# Nanobody variants against a bacterial Smr domain-containing protein

This site on a bacterial Smr domain-containing protein sets two kinds of chemistry side by side. A short strand near the N-terminus is hydrophobic, while the neighbouring helix is crowded with charged residues, most of them acidic. A binder covering both has to make up for the water it strips from their polar groups.

Target sequence: MDPVIIPIDGVLDLHTFAPGELKDLMHDYIDACLEAGIHDLRIIHGKGSGVMRARVRSLLKKDPRVAAVEDAPADAGGWGATLVRLNRT

Starting nanobody: EVQLVESGGGLVQPGGSLTLSCAASGFTFRFASMAWYRQAPGKKRELVAGIHDDLPPRYADSVKGRFTISRDNAKNSVYLQMNSLRAEDTAVYYCAATLYLRARGILEQYWGQGTLVTVSS

This is the structural model for those sequences.
């Protein structure tokens, strides 16, 4: 079975993932970003019904590694994406 | 080559117990994030339990208190103890491993083939 490949470049596209997969995926992604020295993330969850956005933002607000969670500006995905700043230490 | 092989699925009555096993090979087991997911017919796949070396095990709310995830690094295996089983626990259960490949700057997530658990009277 072919693996799912997720680049550690600060942009995480969640369009192909189910809501139940997000908690472990985002935990591992944030760890990898911190290890790579990446502290500014853009999480792409889509606009849809808002379920993915709400779950993403809930997970981020509870995560002690996250310093800030903000809406993306229109040219970075708008309501379909969330900007994240991670703690630098 | 990475391989994840689930076993232990079967038919069980409500209130019963079952232990799932996942044997892993082809990577440094202790550094992987391991998890059990399940998928019932017509539903999206959902996390059941996850285990990371540096974090407490995590569970879906629907299984807390009934399921226990554990790992045995010497045997390259992860387990899911399922107690007090209910009809809604019927699903194909998948073992998953997430590896951070630093040299390539990627995460790779590998999946087993799944093992069927049926909870029926």

Numbering runs sequentially along each chain and follows no antibody scheme. All structures and binding effects here are model predictions, untested at the bench. Each round makes one mutation in the baseline, the best binder so far.

## The CDR3 loop

Round 1 changes Y to F at position 100, and predicted affinity is lower than for the starting design. The mutation removes only a hydroxyl, but neither binder can be placed reliably on the target, so no contact accounts for the loss.

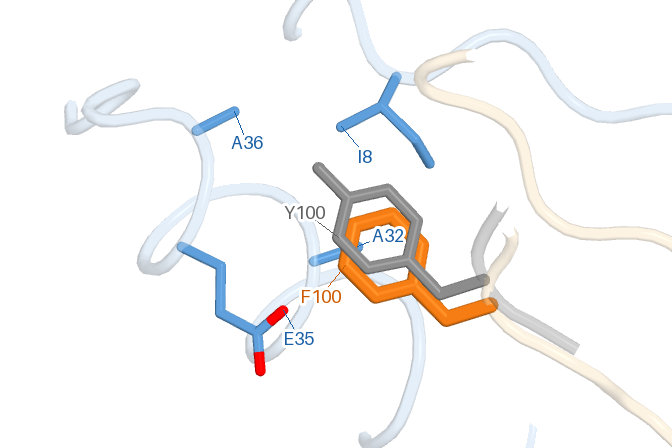
Y to F at position 100, with the old side chain in gray, the new one in orange, and target I8, A32, E35 and A36 in blue. Only one of the repeated predictions is pictured each time, with dashes for its possible hydrogen bonds; the text counts only contacts that most of the models share.

In round 2, R to Y at position 102 also lowers predicted affinity. Giving up a positive charge may be costly near an acidic site, though both poses are too uncertain to confirm this.

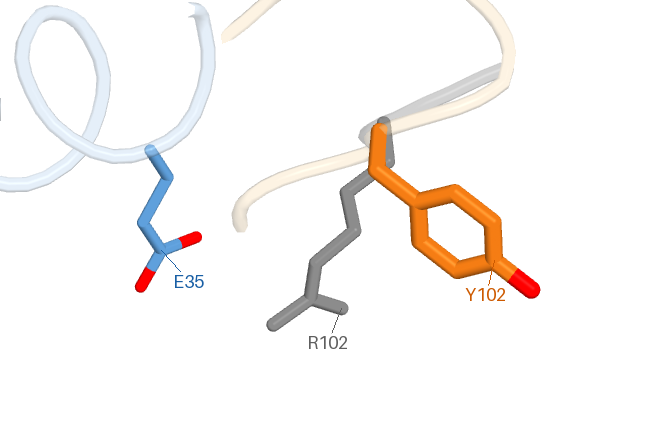
R to Y at position 102, with target E35.

Round 3 tries L to Y at position 107, and predicted affinity is again lower. A branched aliphatic side chain becomes a larger aromatic one, with no dependable contacts to compare. The starting design remains the baseline.

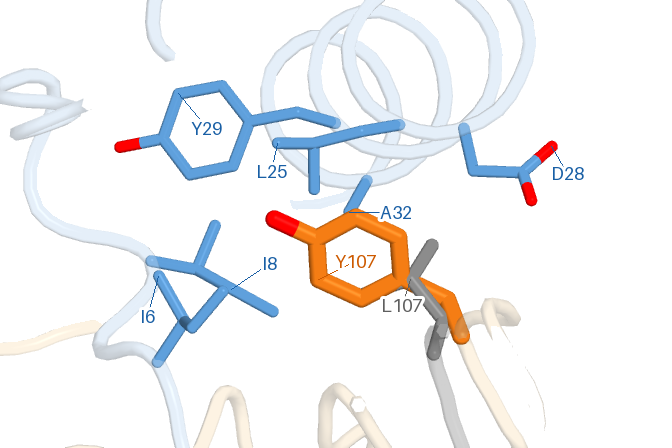
L to Y at position 107, with the old binder laid onto the new pose near target I6, I8, D28 and Y29.

With Q to I at position 109 in round 4, predicted affinity is much higher. The complex now has a well-defined pose, in which binder I109 rests against target V4 and the two backbones share a hydrogen bond. Isoleucine is hydrophobic and favors an extended backbone, so it probably helps CDR3 pair with the target strand. This variant becomes the baseline.

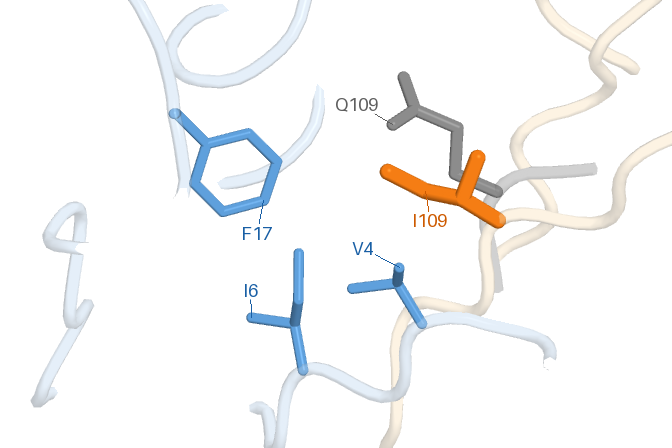
Q to I at position 109, with target V4, I6 and F17.

Round 5, I to F at position 106, gives much lower predicted affinity. The isoleucine lies against target I5, whereas the phenylalanine variant has no reliable pose. The ring may be too bulky for this place along the strand.

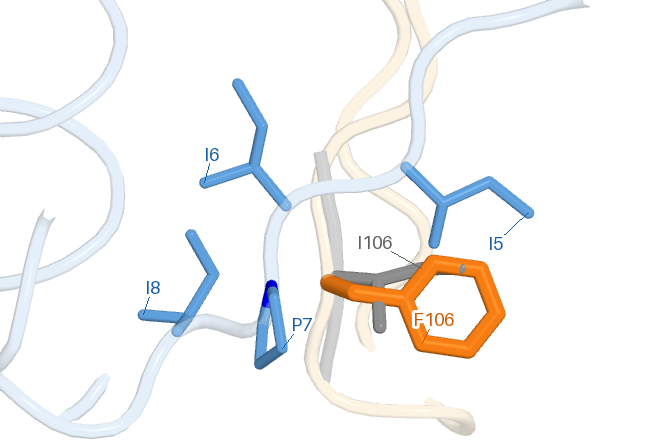
I to F at position 106, beside target I5, I6, P7 and I8.

Round 6 changes L to W at position 107, and predicted affinity is far lower. Binder L107 makes a main-chain hydrogen bond with target I6 and touches I8, D28 and Y29, spanning strand and helix. With tryptophan the placement becomes uncertain, which suggests that an indole does not fit between them.

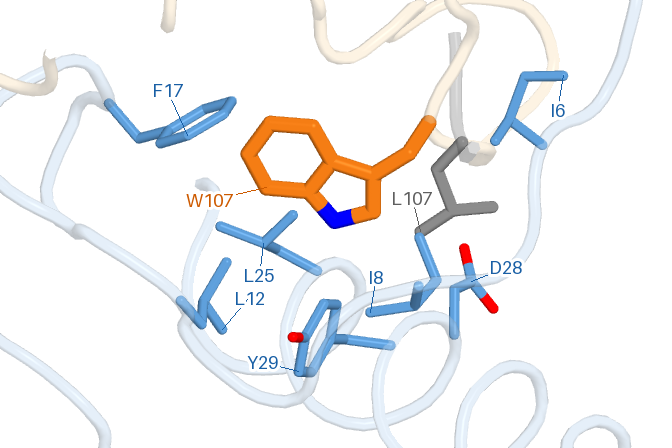
L to W at position 107, among target I6, I8, L25, D28 and Y29.

G to L at position 105, in round 7, lowers predicted affinity. The glycine backbone hydrogen-bonds to that of target I8. Leucine contacts target I8 and D28 in a different pose that lacks this bond, so added side-chain contact seems a poor trade for backbone pairing.

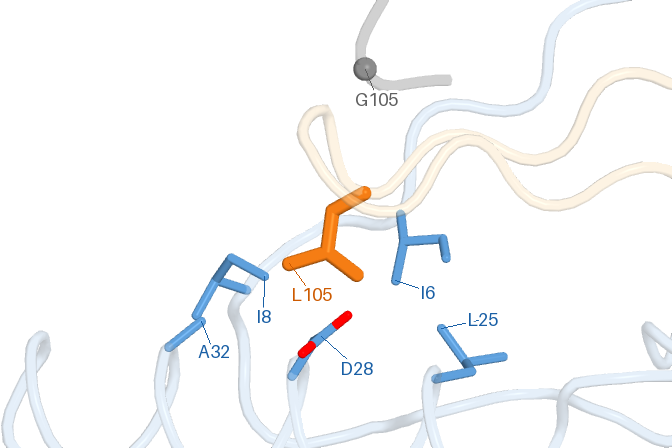
G to L at position 105, with the old binder laid onto the new pose near target I6, I8 and D28.

In round 8, Y to K at position 100 leaves predicted affinity much lower. Tyrosine lies across target I8, A32 and E35. Lysine still touches the last two and forms salt bridges with target D31 and E35, but it loses I8. Those charge pairs apparently cannot replace the broad ring, and the earlier loss with phenylalanine suggests that the hydroxyl matters too.

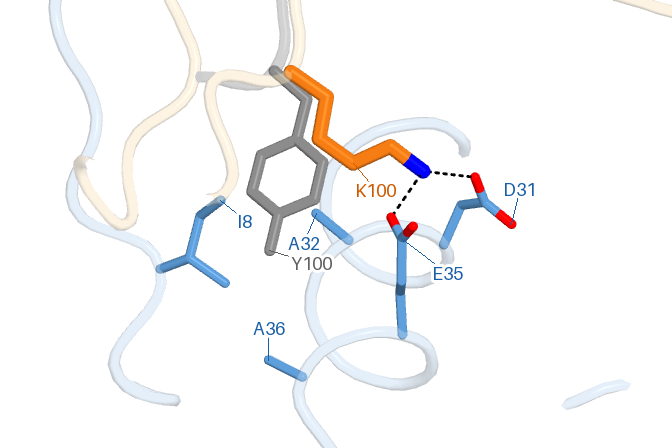
Y to K at position 100, with target I8, D31, A32 and E35.

## CDR2 and the target helix

Round 9 changes L to R at position 55, and predicted affinity is higher. Leucine simply rests against target H27. Arginine keeps that contact, adds a hydrogen bond to the histidine and forms salt bridges with target D24 and D28, which lie one helical turn apart. Binder R58 now sits close to the like-charged target K23, a cost that the new bonds seem to outweigh. The mutation is carried forward.

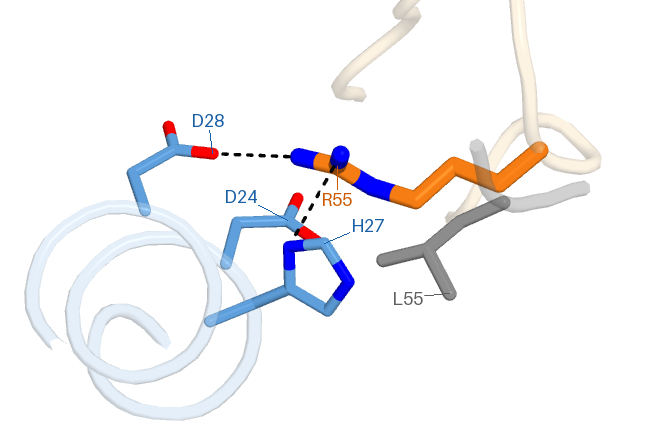
L to R at position 55, with target D24, H27 and D28.

## CDR3 along the target strand

For I to T at position 106, in round 10, predicted affinity is higher, and the variant becomes the baseline. Isoleucine touches target I5, while threonine touches both I5 and I6. Elsewhere, binder L107 loses contact with target I8, and binder E108 with target P3, so the contacts alone do not explain the gain. Threonine keeps the strand-favoring beta branch in a smaller, more polar form, which may suit a position where phenylalanine fares poorly.

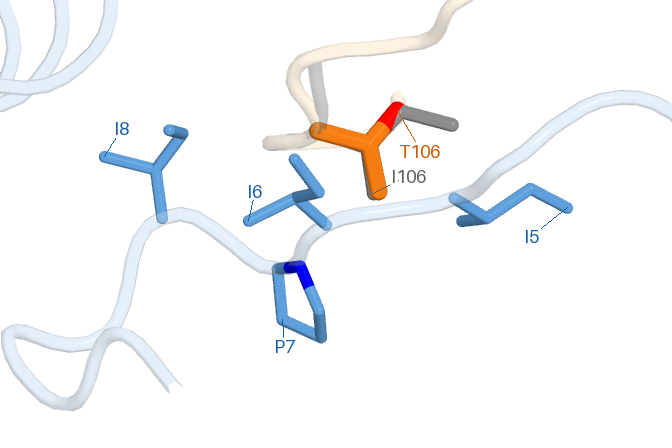
I to T at position 106, beside target I5, I6, P7 and I8.

## CDR2 and CDR1 at the helix

Round 11 reverses a charge with R to D at position 58, and predicted affinity is much lower. This CDR2 arginine leans on target K23 and forms a salt bridge with D24, despite the nearby positive charges of K23 and the target's own R55. Aspartate loses those contacts, and the pose shifts to leave it near another acid, target D9.

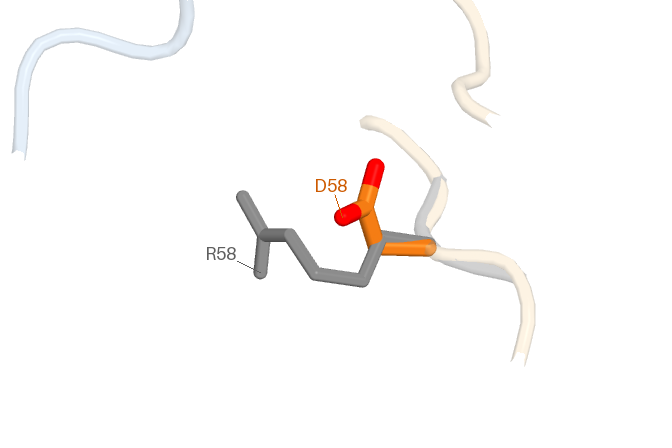
R to D at position 58, with the old binder laid onto the new pose and no target residue close enough to draw.

Round 12 tries R to K at position 58, which gives lower predicted affinity. Lysine stays near target R55 but loses both the D24 salt bridge and the contact with K23. Positive charge alone appears insufficient without the reach and shape of arginine.

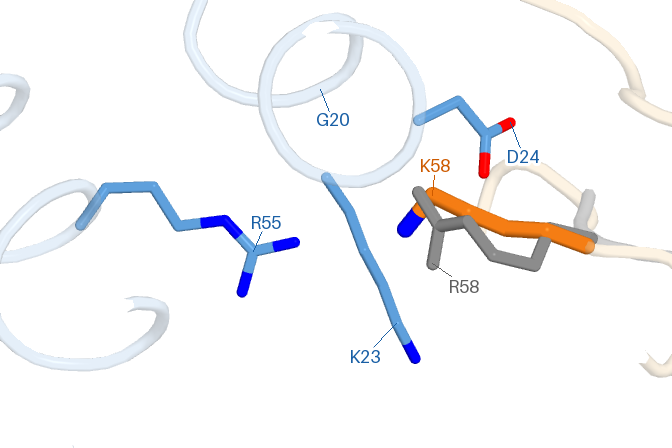
R to K at position 58, with target G20, K23, D24 and R55.

After R to N at position 58 in round 13, predicted affinity is far lower. The binder adopts another pose, with asparagine hydrogen-bonded to the backbone of target I8 and touching D9. All three replacements lose the bridge to target D24, suggesting that it helps hold CDR2 on the helix. The baseline keeps R58.

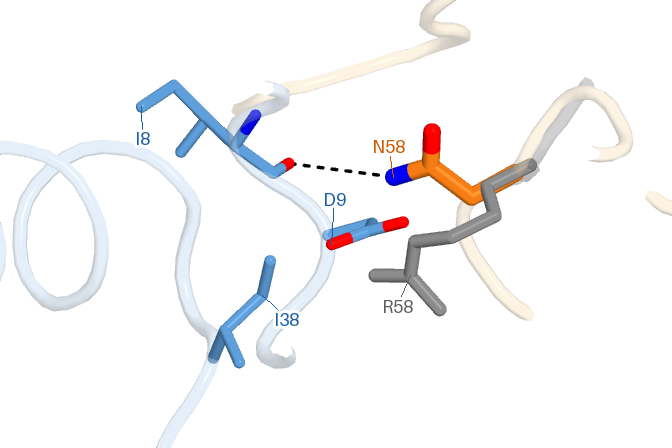
R to N at position 58, with the old binder laid onto the new pose near target I8, D9 and I38.

Round 14 changes S to R at position 33 in CDR1, and predicted affinity is about the same. Serine's hydrogen bond to target D28 gives way to a salt bridge with that residue and a contact with D24. Binder R55 already engages both acids in the baseline, so another arginine may have little to add. Serine stays.

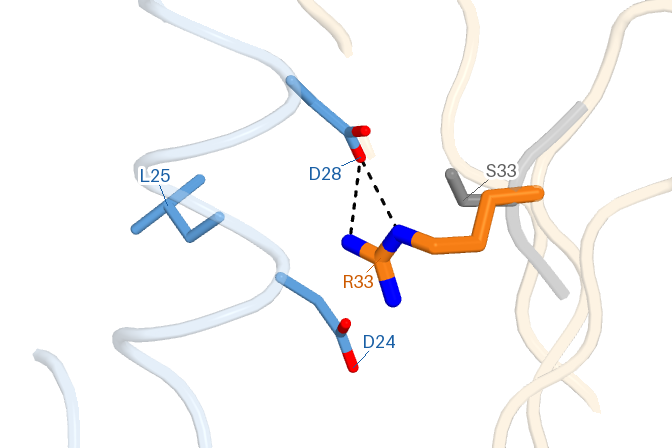
S to R at position 33, with target D24, L25 and D28.

## CDR3 and the target's N-terminal segment

In round 15, Y to V at position 110 makes predicted affinity much lower. Tyrosine sits against target P3, and with valine the model no longer settles on a pose. Aromatic rings often stack well on proline, and valine is probably too short to supply that surface.

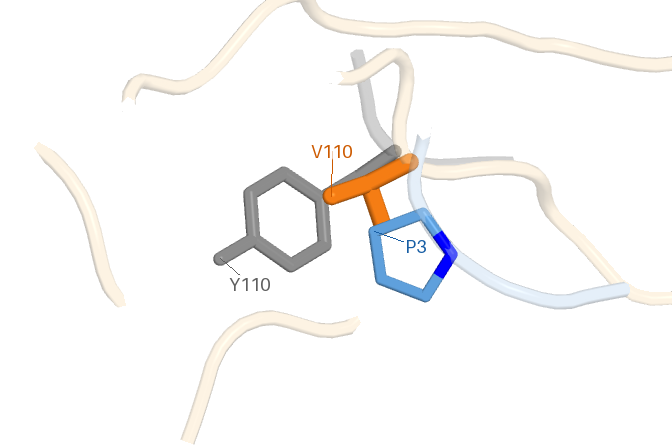
Y to V at position 110, with the variant laid onto the earlier design's pose near target P3.

Round 16 repeats L to W at position 107 on the current baseline, and predicted affinity is again far lower. Leucine here pairs with the backbone of target I6 and contacts I6, D28 and Y29, while the tryptophan variant cannot be placed with confidence. The mutations at binder positions 55 and 106 do not appear to make room for it.

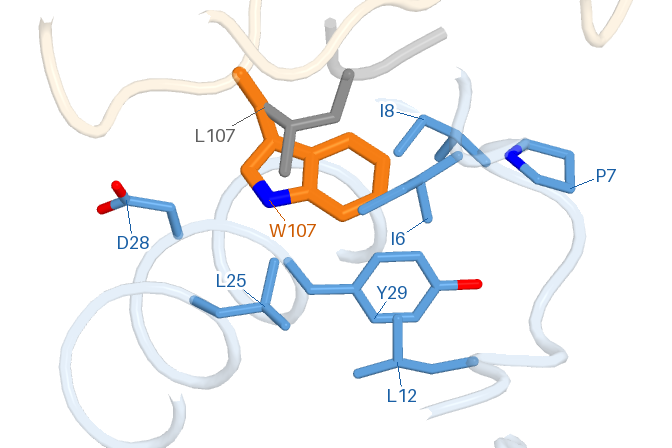
L to W at position 107, among target I6, P7, I8, D28 and Y29.

Round 17, L to I at position 107, leaves predicted affinity essentially unchanged. Isoleucine preserves leucine's backbone bond and contacts, and also reaches target I8. Binder Y100 gains a hydrogen bond to target E35 but loses touch with I8, and binder S33 loses its bond to target D28. These shifts may roughly cancel, and the baseline keeps leucine.

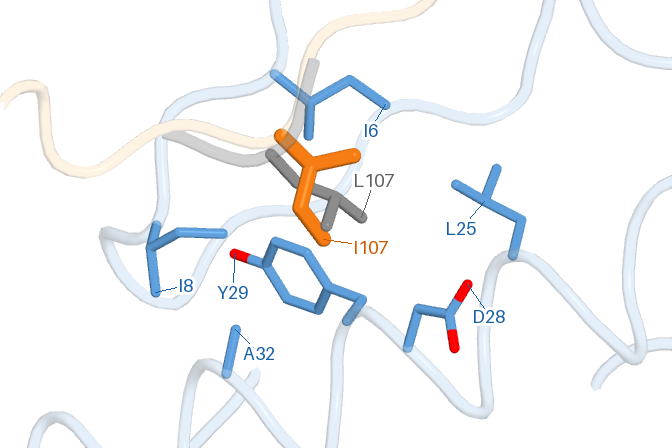
L to I at position 107, among target I6, I8, D28 and Y29.

## The whole interface

The best design is the round 10 variant, which carries Q to I at position 109, L to R at position 55 and I to T at position 106. Its predicted affinity is much higher than that of the starting design, and its interface is modelled with confidence.

Final sequence: EVQLVESGGGLVQPGGSLTLSCAASGFTFRFASMAWYRQAPGKKRELVAGIHDDRPPRYADSVKGRFTISRDNAKNSVYLQMNSLRAEDTAVYYCAATLYLRARGTLEIYWGQGTLVTVSS

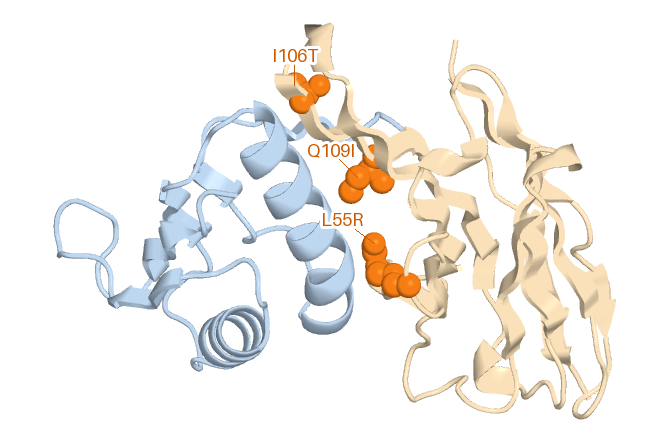
The final complex, with the target in pale blue, the binder in pale orange and the side chains that differ from the start as orange spheres.

The predictions favor a CDR3 that pairs with the target strand, through backbone hydrogen bonds from binder G105, L107 and I109 to target I8, I6 and V4, respectively. The preferred residues are glycine at 105, a compact threonine at 106, leucine or isoleucine at 107 and a hydrophobic, beta-branched isoleucine at 109. Tyrosines flank this stretch, with binder Y100 reaching the helix and Y110 covering target P3. Framework residues also touch target M1 and E21, but their contribution is untested.

On the helix, the predictions favor arginine at binder positions 55 and 58, facing the acidic patch of target D24 and D28, and at 102, facing target E35. Extra positive charge is no general remedy, since it brings no predicted gain at binder position 33 and a large loss at 100. The changes to avoid are aromatic bulk at 106 or 107, leucine in place of the glycine at 105, and the loss of either flanking tyrosine or of the arginine at 58.